Engineer: The surface this nanobody covers is a largely helical patch, bordered by loops, on a Streptococcus AAA domain-containing protein.

The target is: MKIITFAAIKGGVGKTTLAYNYAEWLAEHNYQVLLIDLDHQCNLTQTYDVFESENTVANIFKRKGDVAIHHLKDNIDLIPGYIRLDSLEKELETKNYKDMLLYMWLEDNYEPKNLGKYDFILIDCHPDFSTATRNAVVVSHAVLSPVVPSKFGYSATFNIQERLEELKAETFDFKTRKSYVTADLYFLGNMIKHSTNSSRELVEQLQGNDNVLSTIPYKELFNRSTLDKVSLSEMKEDKVLYQKHKKFFDSIDCTFKTITDKIVM

The starting binder is: QWQLVESGGGLVQAGGSLRLSCTASGFEHKDPDYGWYRQTAGNEREWVAFIFSNGNAFYADSVKGRFTISRDNAKNTVYLQMNSLKPEDTAVYYCAAWSIREFRTSWGQGTPVTVSS

In silico complex, binder last:
């Protein structure tokens, strides 16, 4: 089993869209996937039309009550998000265990909830580095961070890397020379329009960074997939649509395979 | 194949102290993470303390300042030093071991602790 956190410092980078479509691609390839929505905006939860207000991720952070695992479709289950998770994070600010709550929940629930059946756990976080994101990173094997063309697009890679390094330093024990935060950080160029200077500059800046796994071109059908509630895997079933956009579908398939091979390796 | 054996439970008067031990065996990695939990009759198991392989320790609010978790990696043993015990601390205490690499949890059989007034 591998745990992957989708994280970014700023919104508008396509993080939830990437998590949604990667989960659907994994499920299409017969992997068992658990989605965890740690964003108080609940965009991932709403994409699947889950409207549960109880037994959400809130109970992980409260350390009491049940956490429901919703069966969404073949090979995809969900722990739904909580719209007041940001307020709950404020209540936890003074707790010494604030970054350990998801880890302890996984430990407590591994056998009772049969979590060993999942090949992947995918965690969608709010675009910040708050308590919920820190909890996700603590349990993760990998952090995937999308980077978009903008004046400061590439500098976001240094910002999230600095935040991860700070977390590792806070948890570092000098005597054992180890931290309990061991996640690898990877980047994806996203929303690339090769006709623009900002995209060409970003692609050039990403070259030579071994932690950049791929780039994803801008495509309206991809960027609207969470709004339309239709995944790329579902869109491929329409043979006319697939042929019309074949180059894009083939490139995204290659990107998701590259991510999977790198993290499983 | 992880086996955990707790010891050190018993009867103690309020304000007293006990030290619980849990010895782990049968796993590939010698540095698991450990937790202590407790359970009273008719209630769900409650988290008490947790310690990472690197020695960082964390406590539930109800025990912070009174209980100390520690580990001896050479002996594959985790300890819970319980001071200033209260009748509310009466429970069966369980240790757990966790490996992030293997996503495995193992539980001990429990050791009863009774705190009399």
């Amino acid at each position: 089993m591998k745990i992957i956190t989708f994280a970014a410092i700023k919104g508008g980078v396509g993080k939830t869209t990437l998590a949604y479509n990667y989960a659907e691609w994994l499920a299409e390839h017969n992997y068992q996937v658990l989605l965890i929505d740690l964003d108080h905006q609940c965009n991932l939860t709403q994409t699947y039309d889950v409207f549960e207000s109880e037994n959400t991720v809130a109970n992980i952070f409260k350390r009491k009550g049940d956490v429901a695992i919703h069966h969404l479709k073949d090979n995809i289950d969900l722990i739904p998000g909580y719209i007041r998770l940001d307020s709950l994070e404020k209540e936890l600010e003074t707790k010494n265990y604030k970054d350990m709550l998801l880890y302890m929940w996984l430990e407590d629930n591994y056998e009772p909830k049969n979590l060993g059946k999942y090949d992947f756990i995918l965690i969608d976080c709010h675009p910040d580095f708050s308590t919920a994101t820190r909890n996700a990173v603590v349990v993760s094997h990998a952090v995937l961070s999308p980077v978009v063309p903008s004046k400061f697009g590439y500098s976001a890679t240094f910002n999230i890397q600095e935040r991860l390094e700070e977390l590792k330093a806070e948890t570092f024990d000098f005597k054992t020379r180890k931290s309990y935060v061991t996640a690898d950080l990877y980047f994806l160029g996203n929303m690339i329009k090769h006709s623009t200077n900002s995209s060409r500059e970003l692609v050039e800046q990403l070259q030579g960074n071994d932690n950049v796994l791929s780039t994803i071109p801008y495509k309206e059908l991809f960027n609207r997939s969470t709004l339309d509630k239709v995944s790329l895997s579902e869109m491929k079933e329409d043979k006319v649509l697939y042929q019309k956009h074949k180059k894009f579908f083939d490139s995204i398939d290659c990107t998701f395979k590259t991510i999977t091979d790198k993290i499983v390796m | 194949q992880w086996q955990l054996v707790e010891s050190g439970g018993g009867l103690v008067q309020a304000g007293g102290s006990l030290r619980l031990s849990c010895t782990a065996s049968g796993f590939e990695h010698k540095d698991p993470d450990y937790g202590w939990y407790r359970q009273t009759a008719g209630n769900e198991r409650e988290w008490v303390a947790f310690i990472f392989s690197n020695g960082n320790a964390f406590y539930a609010d109800s025990v912070k300042g009174r209980f100390t978790i520690s580990r001896d990696n050479a002996k594959n043993t985790v300890y819970l030093q319980m001071n200033s015990l209260k009748p509310e601390d009466t429970a069966v205490y369980y240790c757990a071991a966790w490996s992030i690499r293997e996503f495995r949890t193992s539980w001990g059989q429990g050791t009863p602790v009774t705190v009399s007034s």

Analyst: Every structure and binding effect here is a computational judgment, not a measurement. Numbering runs sequentially along each chain. Each candidate is compared with the template, the best design so far.

Engineer: In what direction, if any, would F52W with F58Y, in CDR2, move binding?

Analyst: Downward, by prediction. Both phenylalanines lie against target M100 and Y180. The larger rings may fit poorly, but the candidate has no reliable pose, and neither substitution can be singled out.

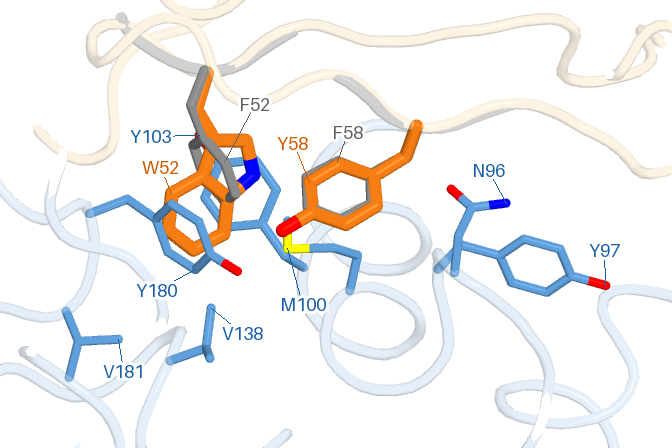
F52W and F58Y, overlaid on the template's pose near target M100 and Y180, with old side chains gray, new ones orange and target residues blue. In every panel, a dashed line is a polar contact in that particular model; only those that persist from model to model count as bonds in the text.

Engineer: Would F50Y, also in CDR2, be a step backward?

Analyst: Yes, predicted binding worsens. Binder F50 rests on target M100 and M104. The new pose is uncertain, but a hydroxyl plausibly suits those greasy methionines poorly.

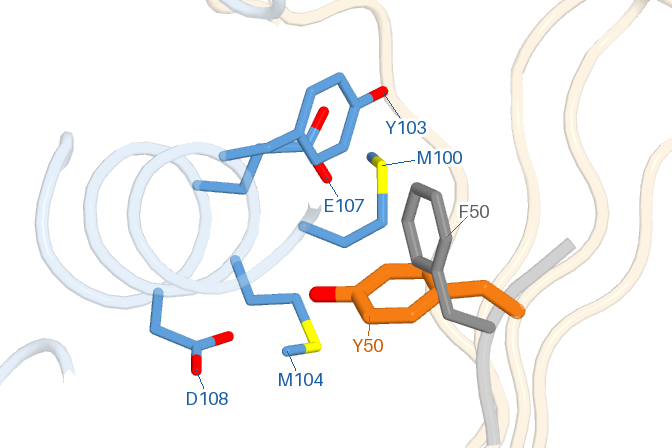
F50Y near target M100, Y103 and M104.

Engineer: Does D33M in CDR1, with F103V in CDR3, impair binding?

Analyst: Yes, modelled binding is impaired. Binder D33 hydrogen-bonds to target Y103, while binder F103 contacts target M1, I3, Y110 and H141. Losing either the carboxylate or the ring could matter, though the new contacts are unresolved.

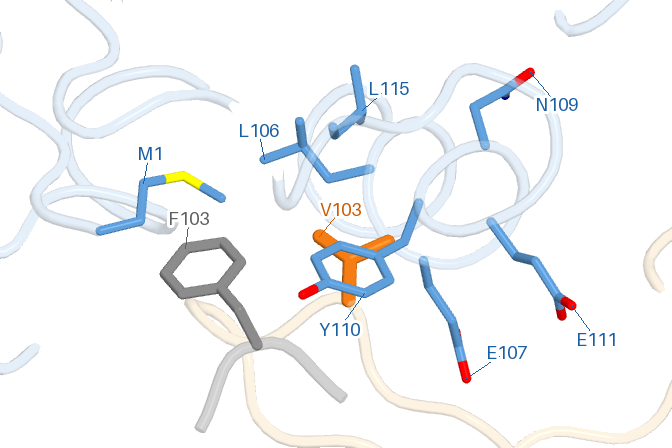
F103V, overlaid on the template's pose near target M1 and Y110.

Engineer: Which way, if any, would N54K in CDR2 move binding?

Analyst: Downward, the prediction says. Binder N54 hydrogen-bonds to the backbone of target T171 and K178. Lysine cannot be placed reliably; its long, charged chain may not suit that loop.

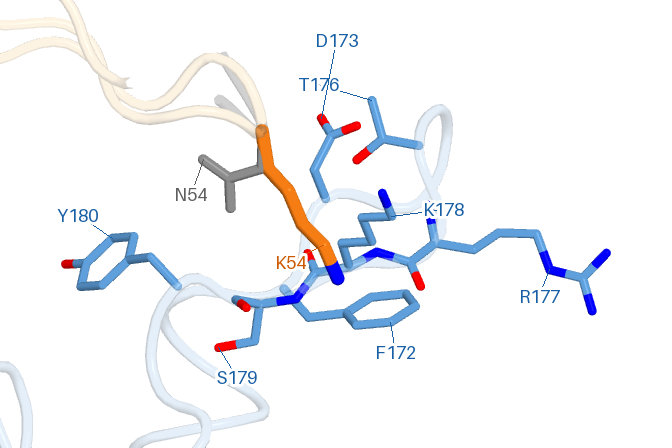
N54K, overlaid on the template's pose near target D173 and K178.

Engineer: Would I100T with F103L, in CDR3, be a step backward?

Analyst: Yes, computed binding worsens. Binder I100 leans on target Y103, and binder F103 on target Y110. Both replacements offer less nonpolar surface, a possible cause, but there is no dependable pose to check.

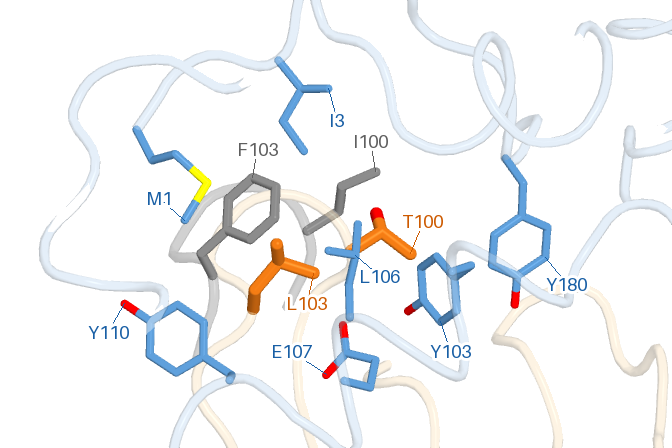
F103L and I100T near target M1, Y103 and Y110.

Engineer: Does W98H with F103W, in the same loop, impair binding?

Analyst: Yes, it is predicted to. Binder W98 covers target Y103, L106, E107 and Y110 along a helix. Histidine may be too polar there, or the new tryptophan too bulky; their placement is unclear.

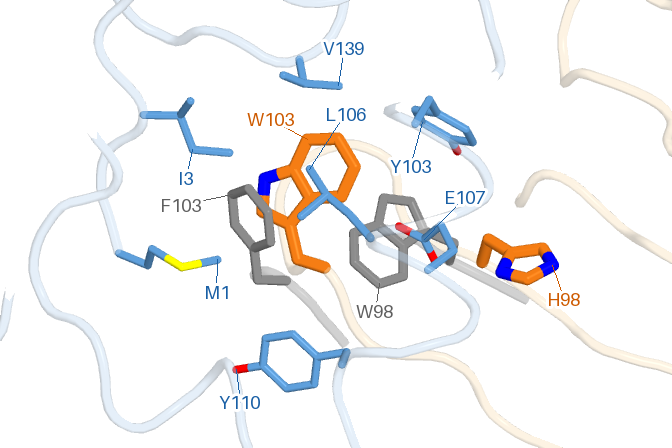
F103W and W98H near target Y103, E107 and Y110.

Engineer: In what direction would F58V with F103Y move binding?

Analyst: None; predicted binding stays about level. Valine keeps target Y97 and gains M104, but leaves N96, M100 and Y180. The tyrosine adds a hydrogen bond to target H141. The pose shifts and other contacts drop, so gains may offset losses. The starting design remains the template.

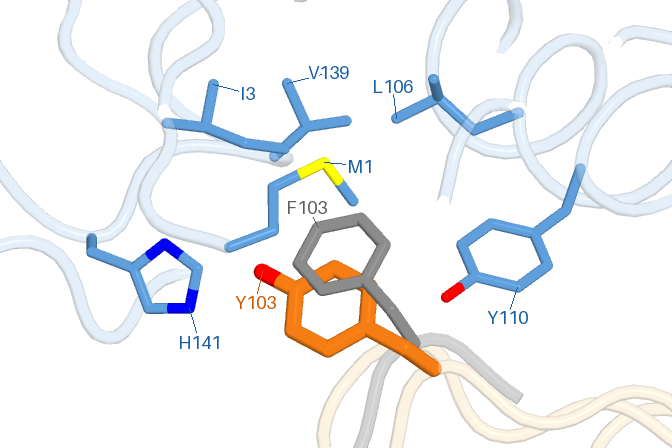
F103Y near target Y110 and H141.

Engineer: Would N54P be a step backward?

Analyst: No, a predicted step forward. Asparagine's hydrogen bonds give way to a backbone bond to target T176 and packing against K178 and Y180. Proline's rigid ring may hold CDR2 in a suitable turn. This becomes the template.

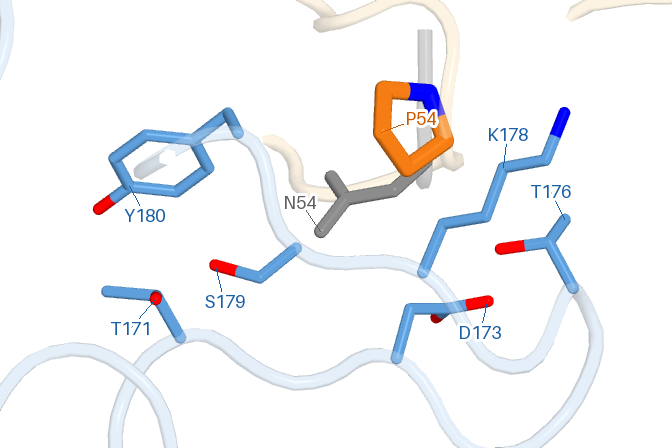
N54P near target T176, K178 and Y180.

Engineer: Does F52L with W98F impair binding?

Analyst: No, it improves modelled binding. Leucine keeps target M100, Y103 and Y180; phenylalanine keeps target Y103 and E107 but releases L106, which binder I100 picks up. Smaller hydrophobic side chains may let the surfaces settle together, though neither earns separate credit. Both carry forward.

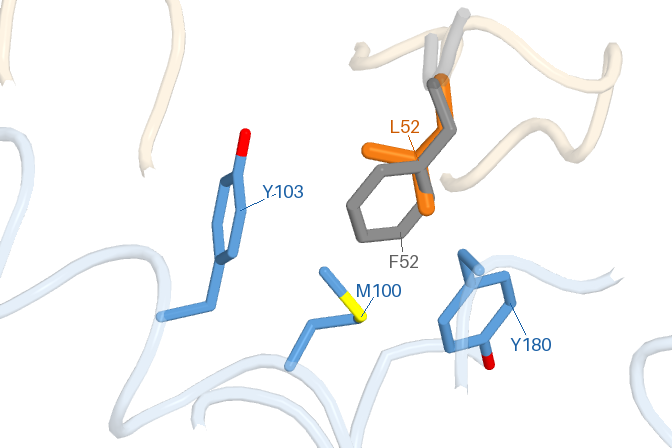
F52L near target M100, Y103 and Y180.

Engineer: Where would I100V with T105L, both in CDR3, move binding?

Analyst: Nowhere much, by prediction. Valine retains target Y103 and L106 and adds V139. Leucine trades threonine's hydrogen bond to target E107 for packing against E107 and Y110, perhaps an even exchange. Neither is kept.

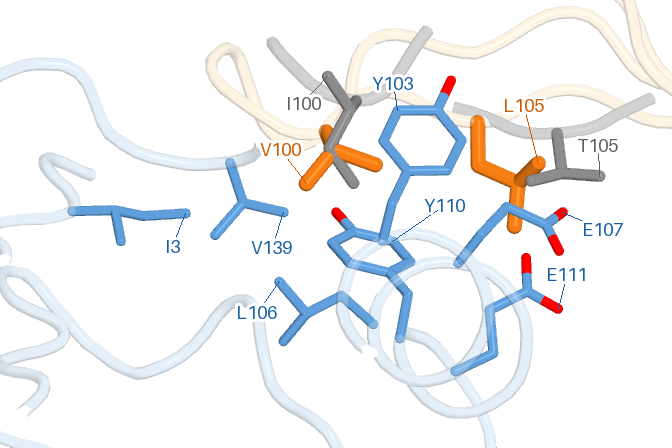
I100V and T105L near target Y103, E107, Y110 and V139.

Engineer: Would D33N set the binder back?

Analyst: Yes, expected binding worsens. Both side chains hydrogen-bond to target Y103, though charged aspartate may be the stronger acceptor. Binder T105 also loses its bond to target E107, but the contacts give no clear explanation.

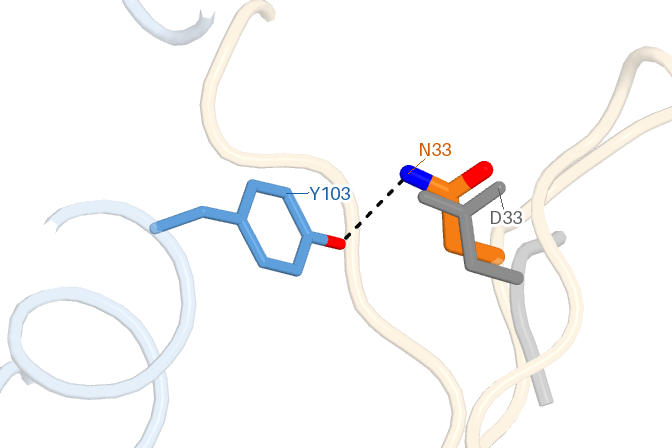
D33N beside target Y103.

Engineer: Does F50G with P54R impair binding?

Analyst: Yes, predicted binding is severely impaired. Glycine removes the ring resting on target M104, and arginine replaces the proline against target K178 and Y180. Lost packing and lost rigidity could both contribute, but no trustworthy pose emerges.

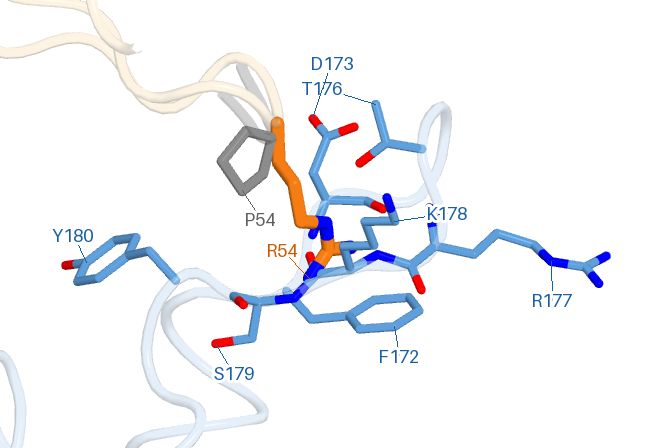
P54R, overlaid on the template's pose near target T176, K178 and Y180.

Engineer: In what direction would F98Y with F103Y move binding?

Analyst: Downward, as computed. Binder Y98 keeps the same partners. Binder Y103 retains target M1 and Y110, adds I3 and L106, and bonds to the V139 backbone, while binder I100 loses target L106. Burying hydroxyls may be costly; the contacts alone do not explain the decline.

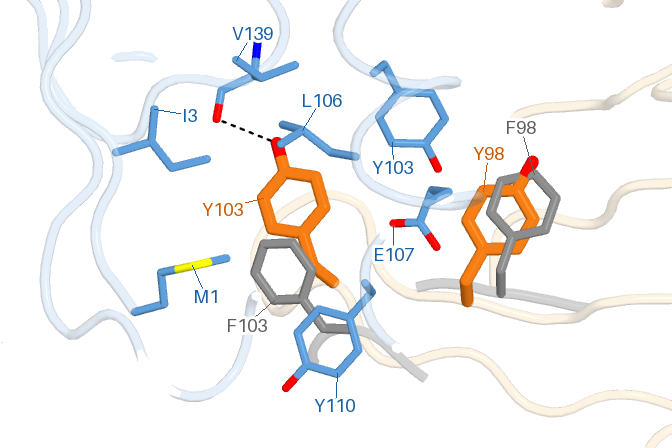
F103Y and F98Y near target Y103, Y110 and V139.

Engineer: Would F103V alone be a step backward?

Analyst: Yes, modelled binding worsens. Valine still touches target Y110 but loses M1, and hydrogen bonds to target N96 and E107 disappear elsewhere. It seems too short to span this patch.

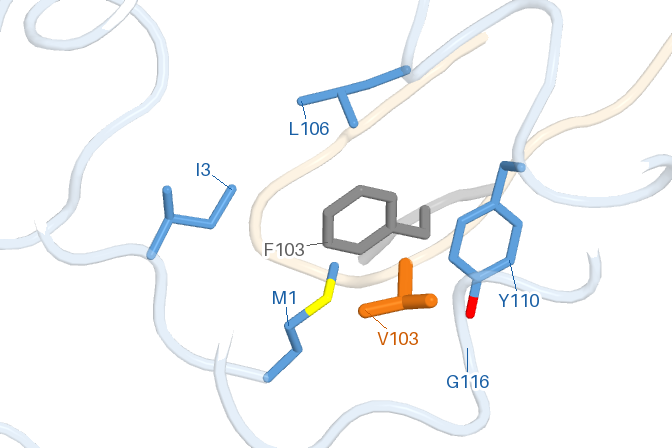
F103V near target M1 and Y110.

Engineer: Does P54G with F58Y impair binding?

Analyst: Yes, according to the prediction. Glycine gives up proline's contacts and only grazes target D173 and K175. Tyrosine hydrogen-bonds to target Y180 instead of packing there, and bonds to target T171, N96 and E107 vanish elsewhere. A looser CDR2 could be responsible, but the substitutions are not separated.

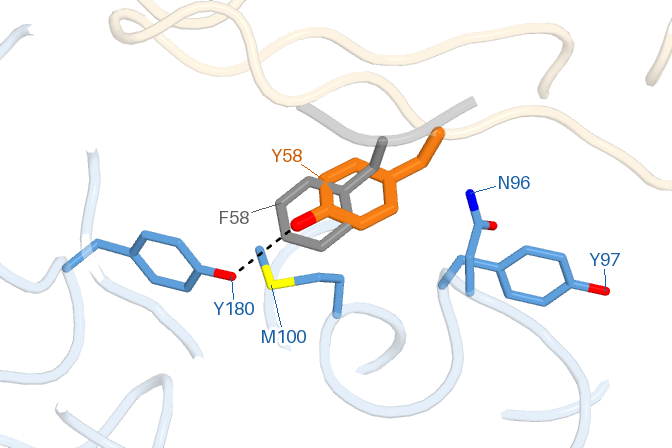
F58Y near target N96, Y97, M100 and Y180.

Engineer: Which way would N56Y, in CDR2, move binding?

Analyst: Sharply downward, by prediction. Asparagine bonds to the backbone of target T171. Tyrosine bonds to that of F172 instead and touches more of the loop, while bonds to target N96 and E107 are lost elsewhere. Its bulk may disturb how the binder sits.

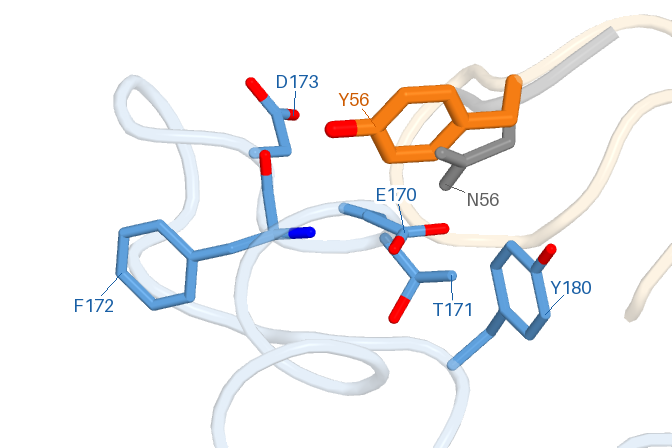
N56Y near target T171, F172 and Y180.

Engineer: Would R101Q with T105L, in CDR3, be a step backward?

Analyst: No, a predicted step forward. Arginine only brushes target H141, whereas glutamine makes a backbone hydrogen bond to it and also bonds to target T182. Leucine again swaps threonine's bond for packing on target E107 and Y110. Since T105L brings no gain alongside I100V, glutamine may matter more, but it is never tried alone. Both are kept.

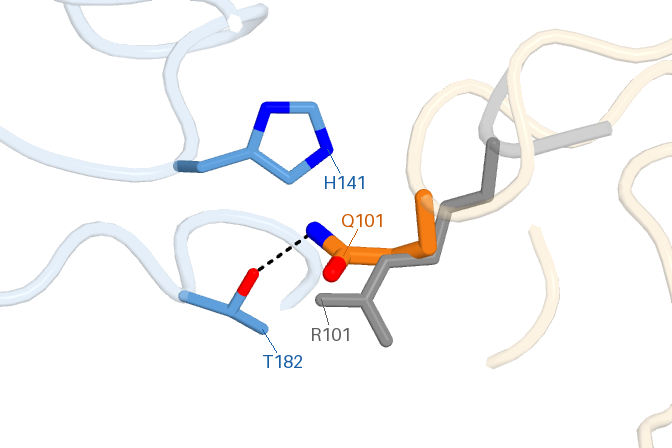
R101Q near target H141 and T182.

Engineer: Which design is best overall?

Analyst: The one carrying F52L, N54P, W98F, R101Q and T105L. It is predicted to bind far better than the start, with a confidently modelled interface.

Its sequence is: QWQLVESGGGLVQAGGSLRLSCTASGFEHKDPDYGWYRQTAGNEREWVAFILSPGNAFYADSVKGRFTISRDNAKNTVYLQMNSLKPEDTAVYYCAAFSIQEFRLSWGQGTPVTVSS

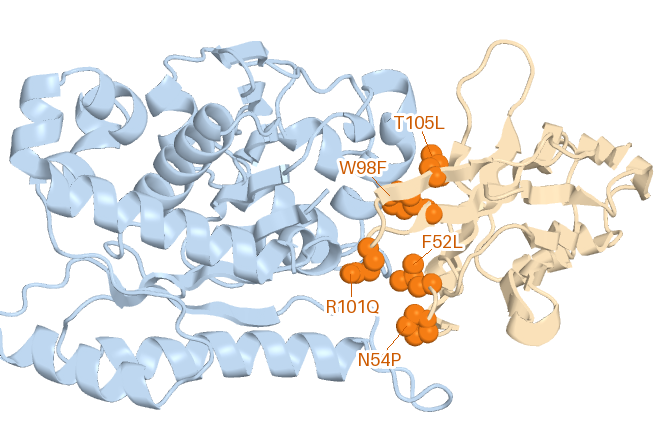
The final complex, with the target pale blue, the binder pale orange and side chains differing from the start as orange spheres.

Engineer: What does this target want from a binder?

Analyst: The predictions favor hydrophobic cover over target M100, Y103, M104 and Y180, supplied by binder F50, L52, F58, F98 and I100. Around target Y110, they favor phenylalanine at binder 103 and accommodate leucine at 105. Near target T171 to Y180, they prefer rigid proline at binder 54 and small, polar asparagine at 56.

Polar contacts complete the modelled interface: binder D33 to target Y103, binder Q101 to target H141 and T182, and framework Y37 and D61 to target E107 and K95, respectively.

On the binder, the predictions argue against tyrosine at 50 and especially 56, lysine at 54, asparagine at 33 and valine at 103. Pairs that remove P54 also fare worse, and extra contacts from a bigger side chain do not by themselves mean better predicted binding.